# Fitting a nanobody to a Bradyrhizobium putative endonuclease

The surface this nanobody covers on its target, a putative endonuclease from Bradyrhizobium, is where a β-strand meets a helix and its adjoining loop. It mixes hydrophobic side chains, charges and accessible backbone.

Target: MSDGAYLYVVKCSDESLYVGTTRTSLEARIAQHNAGTFAGYTHSRRPVQLIFSEWFDHVTDAIAAERKLKGWSRVKKLAFIRGDFTKLQTLAKRRS

Starting nanobody: QVQLQESGGGLVQAGGSLRLSCAASGRTSSINSMGWFRQAPGKEREFVATIILFDGVTYYTDSVKGRFTISRDNAKNTVYLQMNSLKPDDTAVYYCAARLTGFRDPYKPENYQYWGQGTQVTVSS

Structure prediction before any mutation:
Amino acid sequence: MSDGAYLYVVKCSDESLYVGTTRTSLEARIAQHNAGTFAGYTHSRRPVQLIFSEWFDHVTDAIAAERKLKGWSRVKKLAFIRGDFTKLQTLAKRRS
Amino acid sequence: QVQLQESGGGLVQAGGSLRLSCAASGRTSSINSMGWFRQAPGKEREFVATIILFDGVTYYTDSVKGRFTISRDNAKNTVYLQMNSLKPDDTAVYYCAARLTGFRDPYKPENYQYWGQGTQVTVSS
Repeated sequence: MSDGAYLYVVKCSDESLYVGTTRTSLEARIAQHNAGTFAGYTHSRRPVQLIFSEWFDHVTDAIAAERKLKGWSRVKKLAFIRGDFTKLQTLAKRRS
Repeated sequence: QVQLQESGGGLVQAGGSLRLSCAASGRTSSINSMGWFRQAPGKEREFVATIILFDGVTYYTDSVKGRFTISRDNAKNTVYLQMNSLKPDDTAVYYCAARLTGFRDPYKPENYQYWGQGTQVTVSS
């Protein structure tokens, strides 16, 4: 059994972002969201579109990254999802 | 697997315009951005422009800002580079590239996993 996991972000039908993790395939997980398999945030906001994923060799690292990402503002989330780390570092230096 | 097919290159006089196209096919759902790099003889491949597919945010190298415009048609999995006010210094092979999710810094060629064959753009003085 894999000891790693994906961190992923989907864009929902209302343009909101949902952050999740999965130890199974991304394709299967996105299909489960869109099929209405999960009661919760994405169910009423289908269809969802995968916009970010990253594999972590250890599931605990994926969960830690998920928690960190969920705590960021939308602006920081989007900079991270785009891979714009220059912008992300600038945003982290806030207080000015 | 993703395949990229460029078109639109050619020979043009300085001050002229060209429009490059790049169509993606295959397993395109993991593509985060698509963009353009160029390589002149004897030089490293350099970043030109990229567009983030999910929200349309664009990035340009400074030397093309105001002259080049990157755009997308997500229904066709295609990006375009409109190149206006072309200069002899723009002469290069232009490569379309696709960057998957999870890779950093859309400005660096090593963060792009799929590449087109290249299309020659030649700007005569």

Numbering is sequential along each chain, without an antibody scheme. All structures and binding outcomes here are computed, not measured.

At the start, binder F54 in CDR2 lies against target I51, L78, I81 and R82. Binder I52, D55, V57 and R99 also gather around R82. CDR3 reaches both the target's strand at F52 and S53 and its G83–F85 stretch, while R27 in CDR1 pairs with target E27.

## Step 1: R104L, D105L and P106Y

According to the prediction, the R104L, D105L, P106Y variant binds far worse than the starting design, our first incumbent. In CDR3, R104 rests on target F85, D105 makes a backbone hydrogen bond with target G83, and P106 grazes that loop. The variant cannot be placed reliably, so its contacts are unknown.

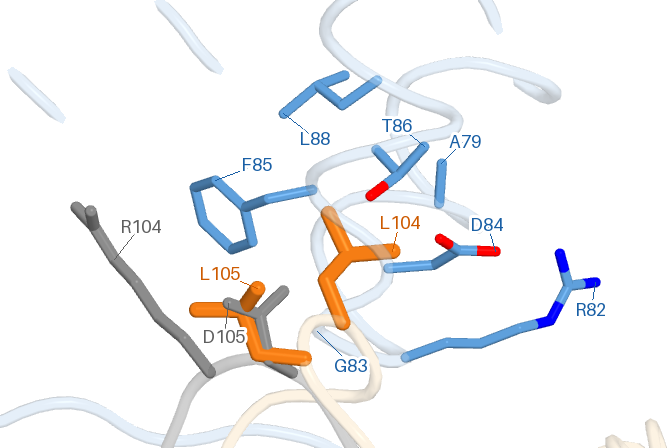
R104L and D105L overlaid on the incumbent's pose near target G83 and F85, with old side chains gray, new ones orange and target residues blue. Each close-up shows one of several predicted models, with close polar atoms joined by dashes; only those that persist from model to model count as bonds in the text.

## Step 2: R27K, F54L and D55E

R27K, F54L and D55E leave the nanobody a much weaker predicted binder. Though conservative, they alter the salt bridges to target E27 and R82 and remove the ring lying against target I51, L78 and I81. No dependable pose emerges, suggesting that shape matters here as well as chemical class.

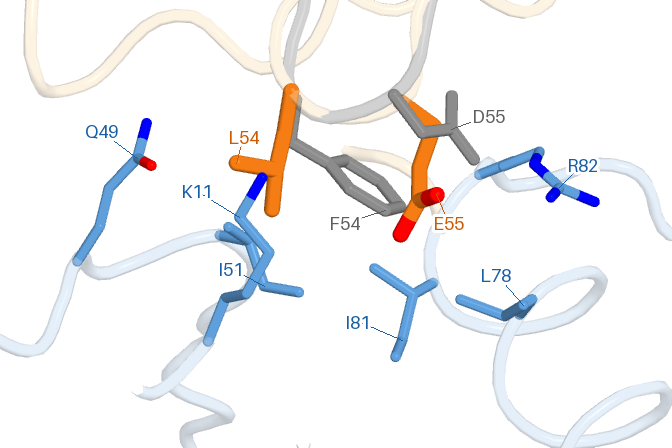
F54L and D55E overlaid on the incumbent's pose beside target I51, L78 and R82.

## Step 3: N32H and L53T

On a quick computed pass, N32H with L53T seems to hurt binding. In CDR1, H32 keeps the hydrogen bond to target I81's backbone and adds packing, while binder position 53 stays disengaged. CDR3 gains contacts, but binder F54 and T101 lose hydrogen bonds to target K11 and S53 respectively, perhaps a poor trade.

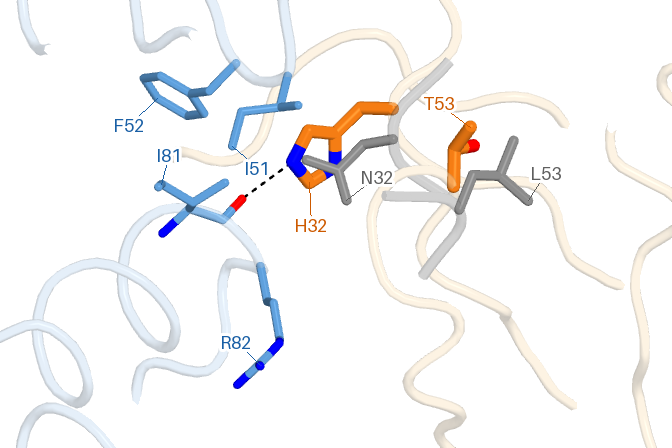
N32H and L53T with target I51, I81 and R82.

## Step 4: F54E and Y59D

Following F54E and Y59D, the modelled complex shows severely impaired binding. These CDR2 aromatics contact the target's hydrophobic patch and its D84, respectively. The variant has no settled pose; plausibly one acid is costly to bury and the other repels D84.

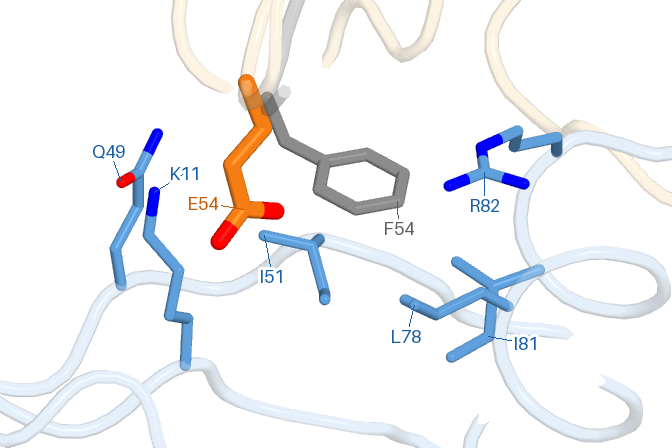
F54E overlaid on the incumbent's pose among target I51, L78 and I81.

## Step 5: S29Y, N32H and R104E

The predicted binding call for S29Y, N32H and R104E is a large loss. In the incumbent, S29 skims target L50, N32 hydrogen-bonds to target I81 and R104 leans on target F85. The variant's placement is too uncertain to say which change matters.

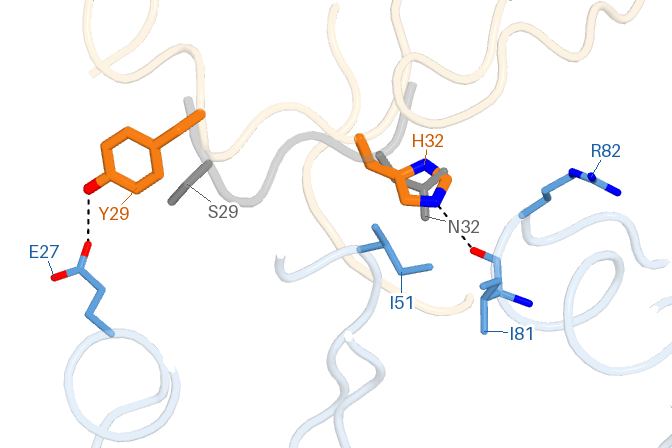
N32H and S29Y with target E27, I51 and I81.

## Step 6: R99D and P106S

In summary, R99D with P106S is a major predicted setback. Binder R99 hydrogen-bonds to target R82's backbone, with P106 loosely alongside. No reliable pose remains, possibly because aspartate cannot replace arginine as a hydrogen-bond donor.

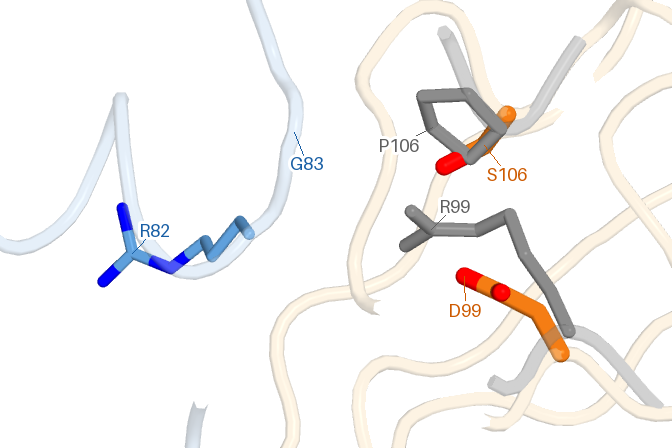
R99D and P106S overlaid on the incumbent's pose by target R82 and G83.

## Step 7: F103P and Q113H

The F103P, Q113H variant is predicted to bind better than the incumbent. Where F103 only brushes target G83, proline sits against target E54 and may stiffen CDR3; neither residue at binder position 113 holds a contact. Binder D105 takes over target F85 from R104, while CDR3's hydrogen bonds to target G83 and D84 disappear. Both mutations carry forward.

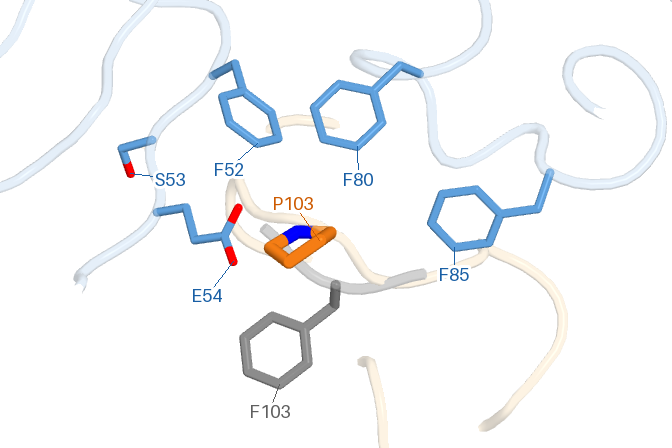
F103P beside target F52, S53 and E54.

## Step 8: N32V and T101L

N32V and T101L make the nanobody a stronger predicted binder. T101 meets target F52, whereas leucine spreads along the strand over L50, I51 and F52. That hydrophobic coverage may outweigh V32 giving up the hydrogen bond to target I81 and binder F54 slipping off target R82. This becomes the incumbent.

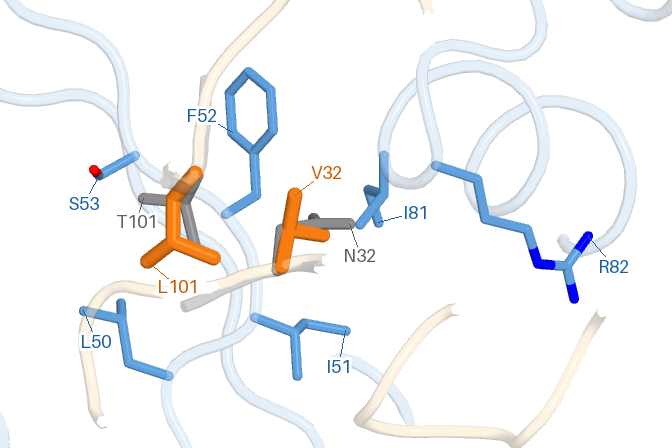
T101L and N32V with target L50, I51, F52 and I81.

## Step 9: Y59L and R99L

Y59L with R99L seems to hurt predicted binding badly. A leucine side chain can make neither Y59's hydrogen bond to target D84 nor R99's to the backbone of target R82. That may be why the variant finds no convincing pose.

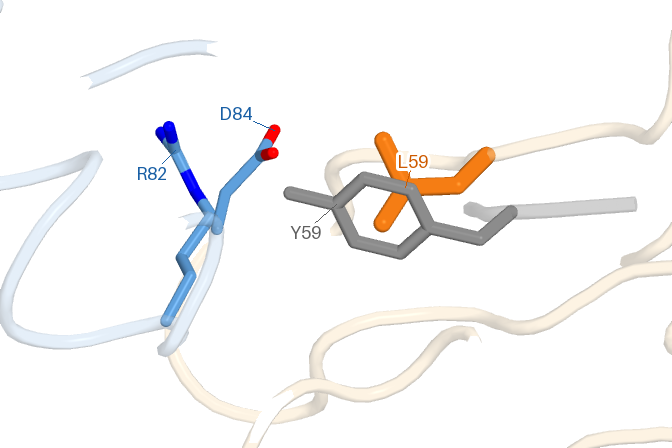
Y59L beside target R82 and D84.

## Step 10: V32S, L101M and G102T

After V32S, L101M and G102T, the complex shows impaired binding in the model. M101 covers the same strand residues as leucine, T102 stays marginal, and S32 loses valine's faint touch on target I51 and I81. Binder F54 even regains target R82, so the contacts do little to explain the decline.

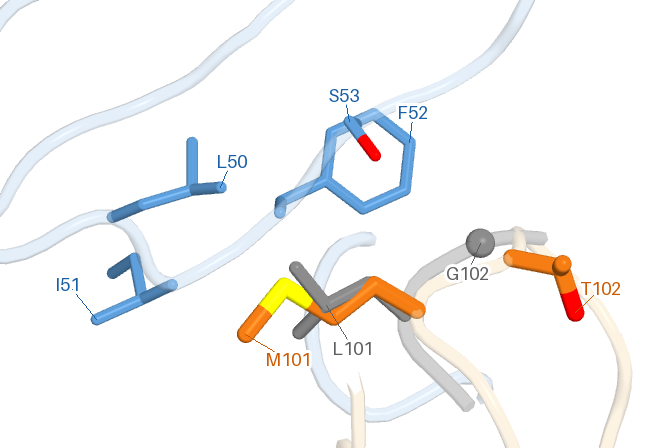
L101M and G102T along target L50 to S53.

## Step 11: R99Q and L101T

The computed call for R99Q and L101T is a heavy loss. Both side chains shorten, one where the incumbent bonds to target R82's backbone and the other where it covers target L50 to F52. Both holds probably suffer, though there is no trustworthy pose to check.

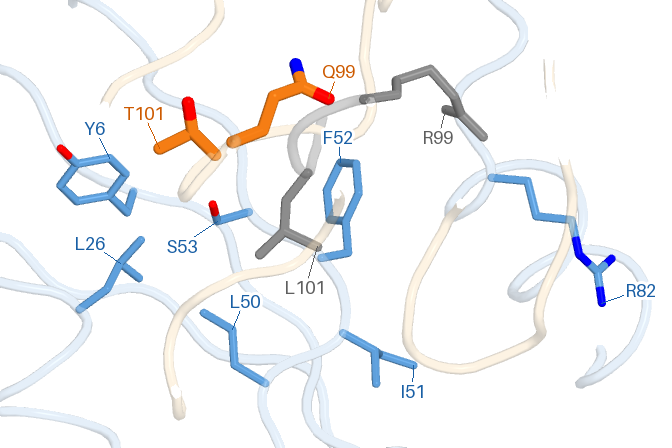
L101T and R99Q with target L50, I51, F52 and R82.

## Step 12: V32L, R104G and P106A

Taken together, V32L, R104G and P106A are a predicted improvement. P106 only grazes the target loop, but A106 nestles against target G83 and forms a backbone-to-backbone hydrogen bond with it, plausibly using the amide hydrogen that proline lacks. Binder positions 32 and 104 touch lightly before and after, though either could contribute. All three carry forward.

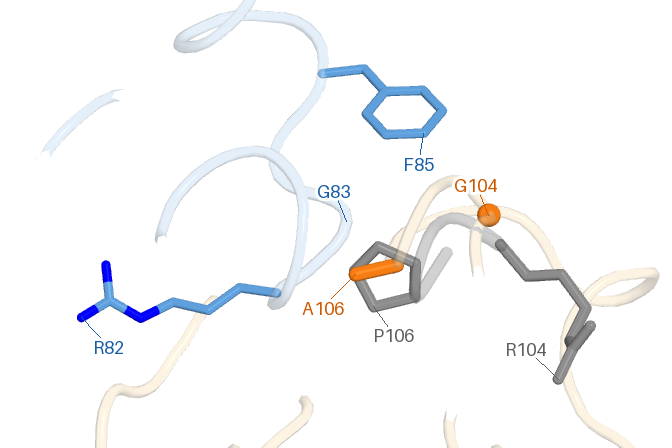
P106A and R104G near target R82, G83 and F85.

## Step 13: L101T and G104R

The prediction has the double reversion L101T, G104R binding worse than the incumbent. Threonine picks up target F52 and a hydrogen bond to S53 but leaves L50, while binder R104 remains peripheral. Binder A106 also loses its packing against target G83. The added polar contact apparently does not repay these losses.

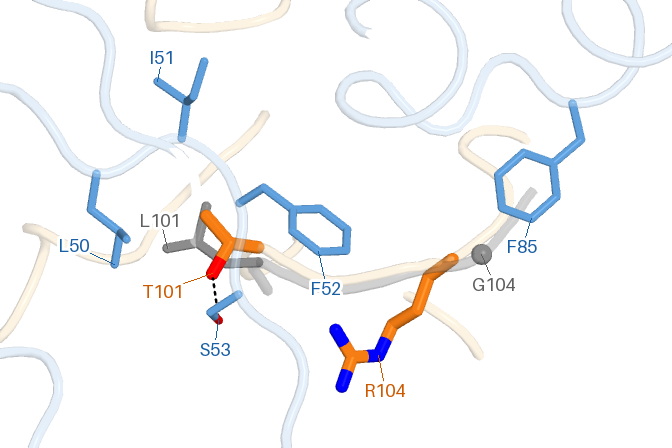
L101T and G104R with target L50, S53 and F85.

## Step 14: G102S and P103T

G102S and P103T leave a far weaker binder in the model. S102 hardly engages the strand, much like glycine, and T103 keeps target F52 while exchanging E54 for F80. Such modest shifts do not explain the size of the drop; the glycine–proline pair may support a particular CDR3 turn.

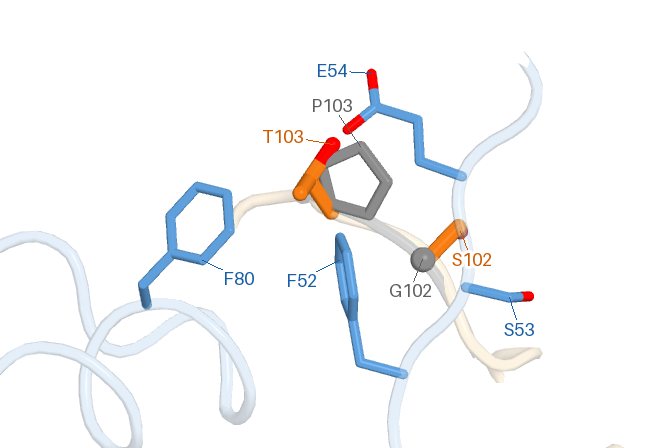
P103T and G102S near target F52, E54 and F80.

## Step 15: V57T and P103K

At a glance, V57T with P103K seems to hurt computed binding. T57 stays against target R82 and adds a hydrogen bond, and K103 forms a salt bridge with target E54. However, K103 lacks proline's contact with target F52, and binder A106 sits less snugly on target G83. Loop shape may matter more than the new polar pairs.

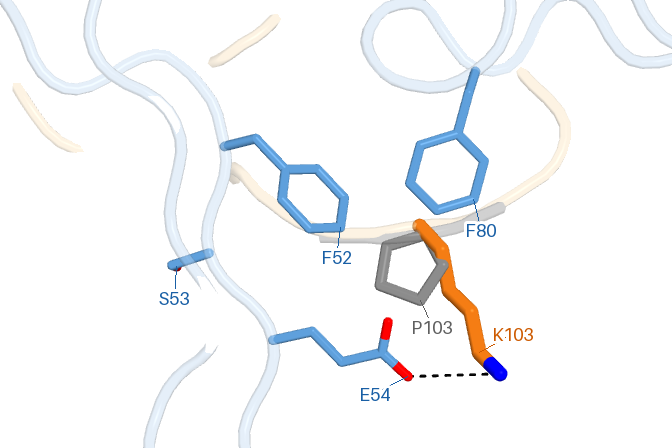
P103K beside target F52 and E54.

## Step 16: R27K, F54M and A106L

With R27K, F54M and A106L, the modelled complex shows poorer binding. K27 drops the salt bridge to target E27. M54 retains target K11 and I51 but loses L78 and I81. L106 keeps the backbone bond to target G83 and also reaches D84, apparently too little to compensate.

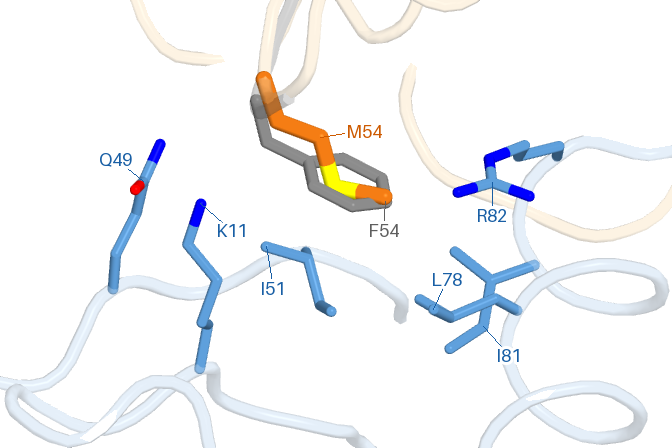
F54M among target K11, I51, L78 and I81.

## Step 17: L32M, R99Q and D105S

For L32M, R99Q and D105S, the predicted call is a loss. M32 gains packing against target R82, S105 stays on target F85, and binder Y107 recovers its hydrogen bond to target D84. The clearest cost is Q99 letting go of target R82's backbone, a likely cause but not an isolated one.

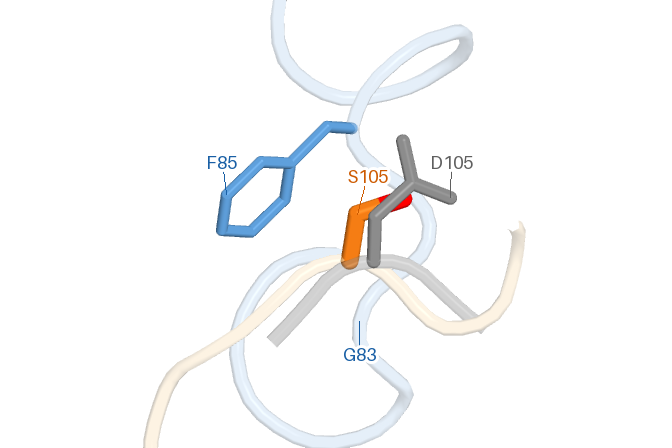
D105S beside target G83 and F85.

## Step 18: F54T and V57F

F54T and V57F amount to a large computed setback. F57 lies against target R82, as valine does. T54 keeps its backbone bond to target K11 and its contact with I51 but no longer reaches L78 or I81, suggesting it is too small to span strand and helix.

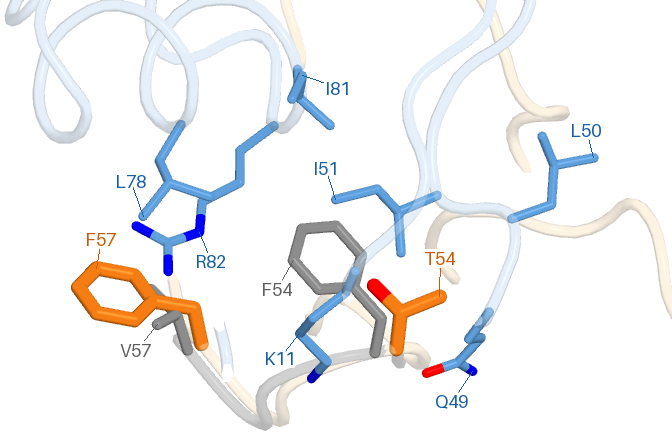
F54T and V57F with target I51, L78, I81 and R82.

## Step 19: L101G and P103N

By prediction, the L101G, P103N variant binds far worse than the incumbent. Glycine gives up target L50 and I51, N103 trades target F52 and E54 for F80, and binder D105 leaves target F85. A backbone bond between binder G102 and target S53 appears, but seemingly cannot replace that packing.

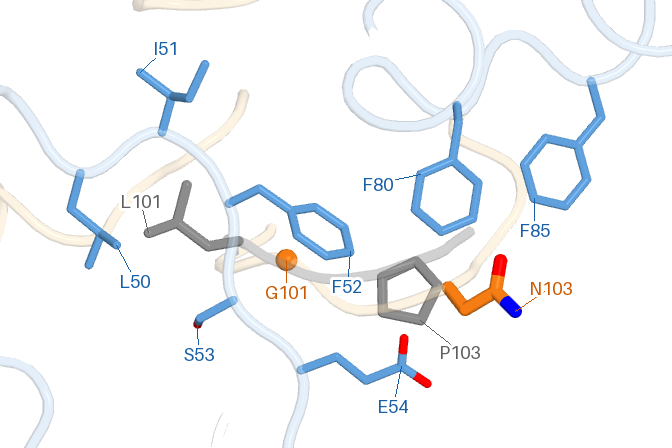
P103N and L101G with target L50 to E54 and F80.

## The final design

The best design is the incumbent from step 12, carrying N32L, T101L, F103P, R104G, P106A and Q113H. It is predicted to bind far better than the start, with a confidently modelled interface.

Final nanobody: QVQLQESGGGLVQAGGSLRLSCAASGRTSSILSMGWFRQAPGKEREFVATIILFDGVTYYTDSVKGRFTISRDNAKNTVYLQMNSLKPDDTAVYYCAARLLGPGDAYKPENYHYWGQGTQVTVSS

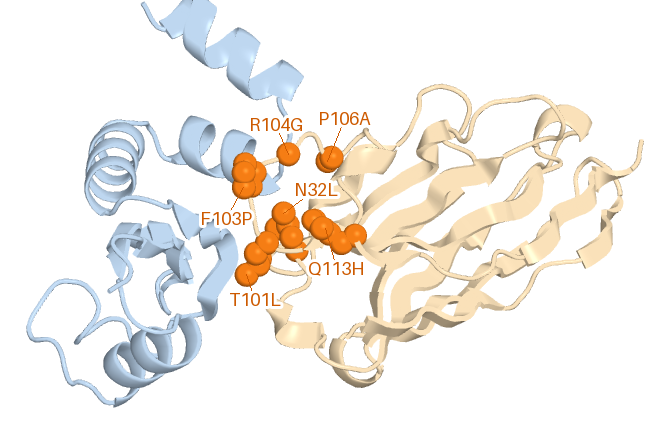
The whole final complex, with the target pale blue, the binder pale orange and side chains that differ from the start as orange spheres.

## What this target wants

Mutations always come in groups here, so preferences at single positions are inferences. In CDR2, the predictions favor phenylalanine at 54, bridging target I51, L78 and I81; every variant replacing it fares worse. They also favor keeping binder I52, D55, V57 and especially R99 around target R82, with Y59 hydrogen-bonded to target D84 and R27 paired with target E27.

In CDR3, the predictions favor leucine at 101 over target L50 and I51, followed by glycine and proline, which sets the proline ring against target F52 and E54. Binder D105 rests on target F85, and alanine at 106 offers a free backbone amide beside target G83.

The changes to avoid, on these predictions, are shrinking or charging binder F54, replacing R99, shortening L101 and disturbing G102–P103. Extra hydrogen bonds or salt bridges do not rescue the variants that give up this hydrophobic fit.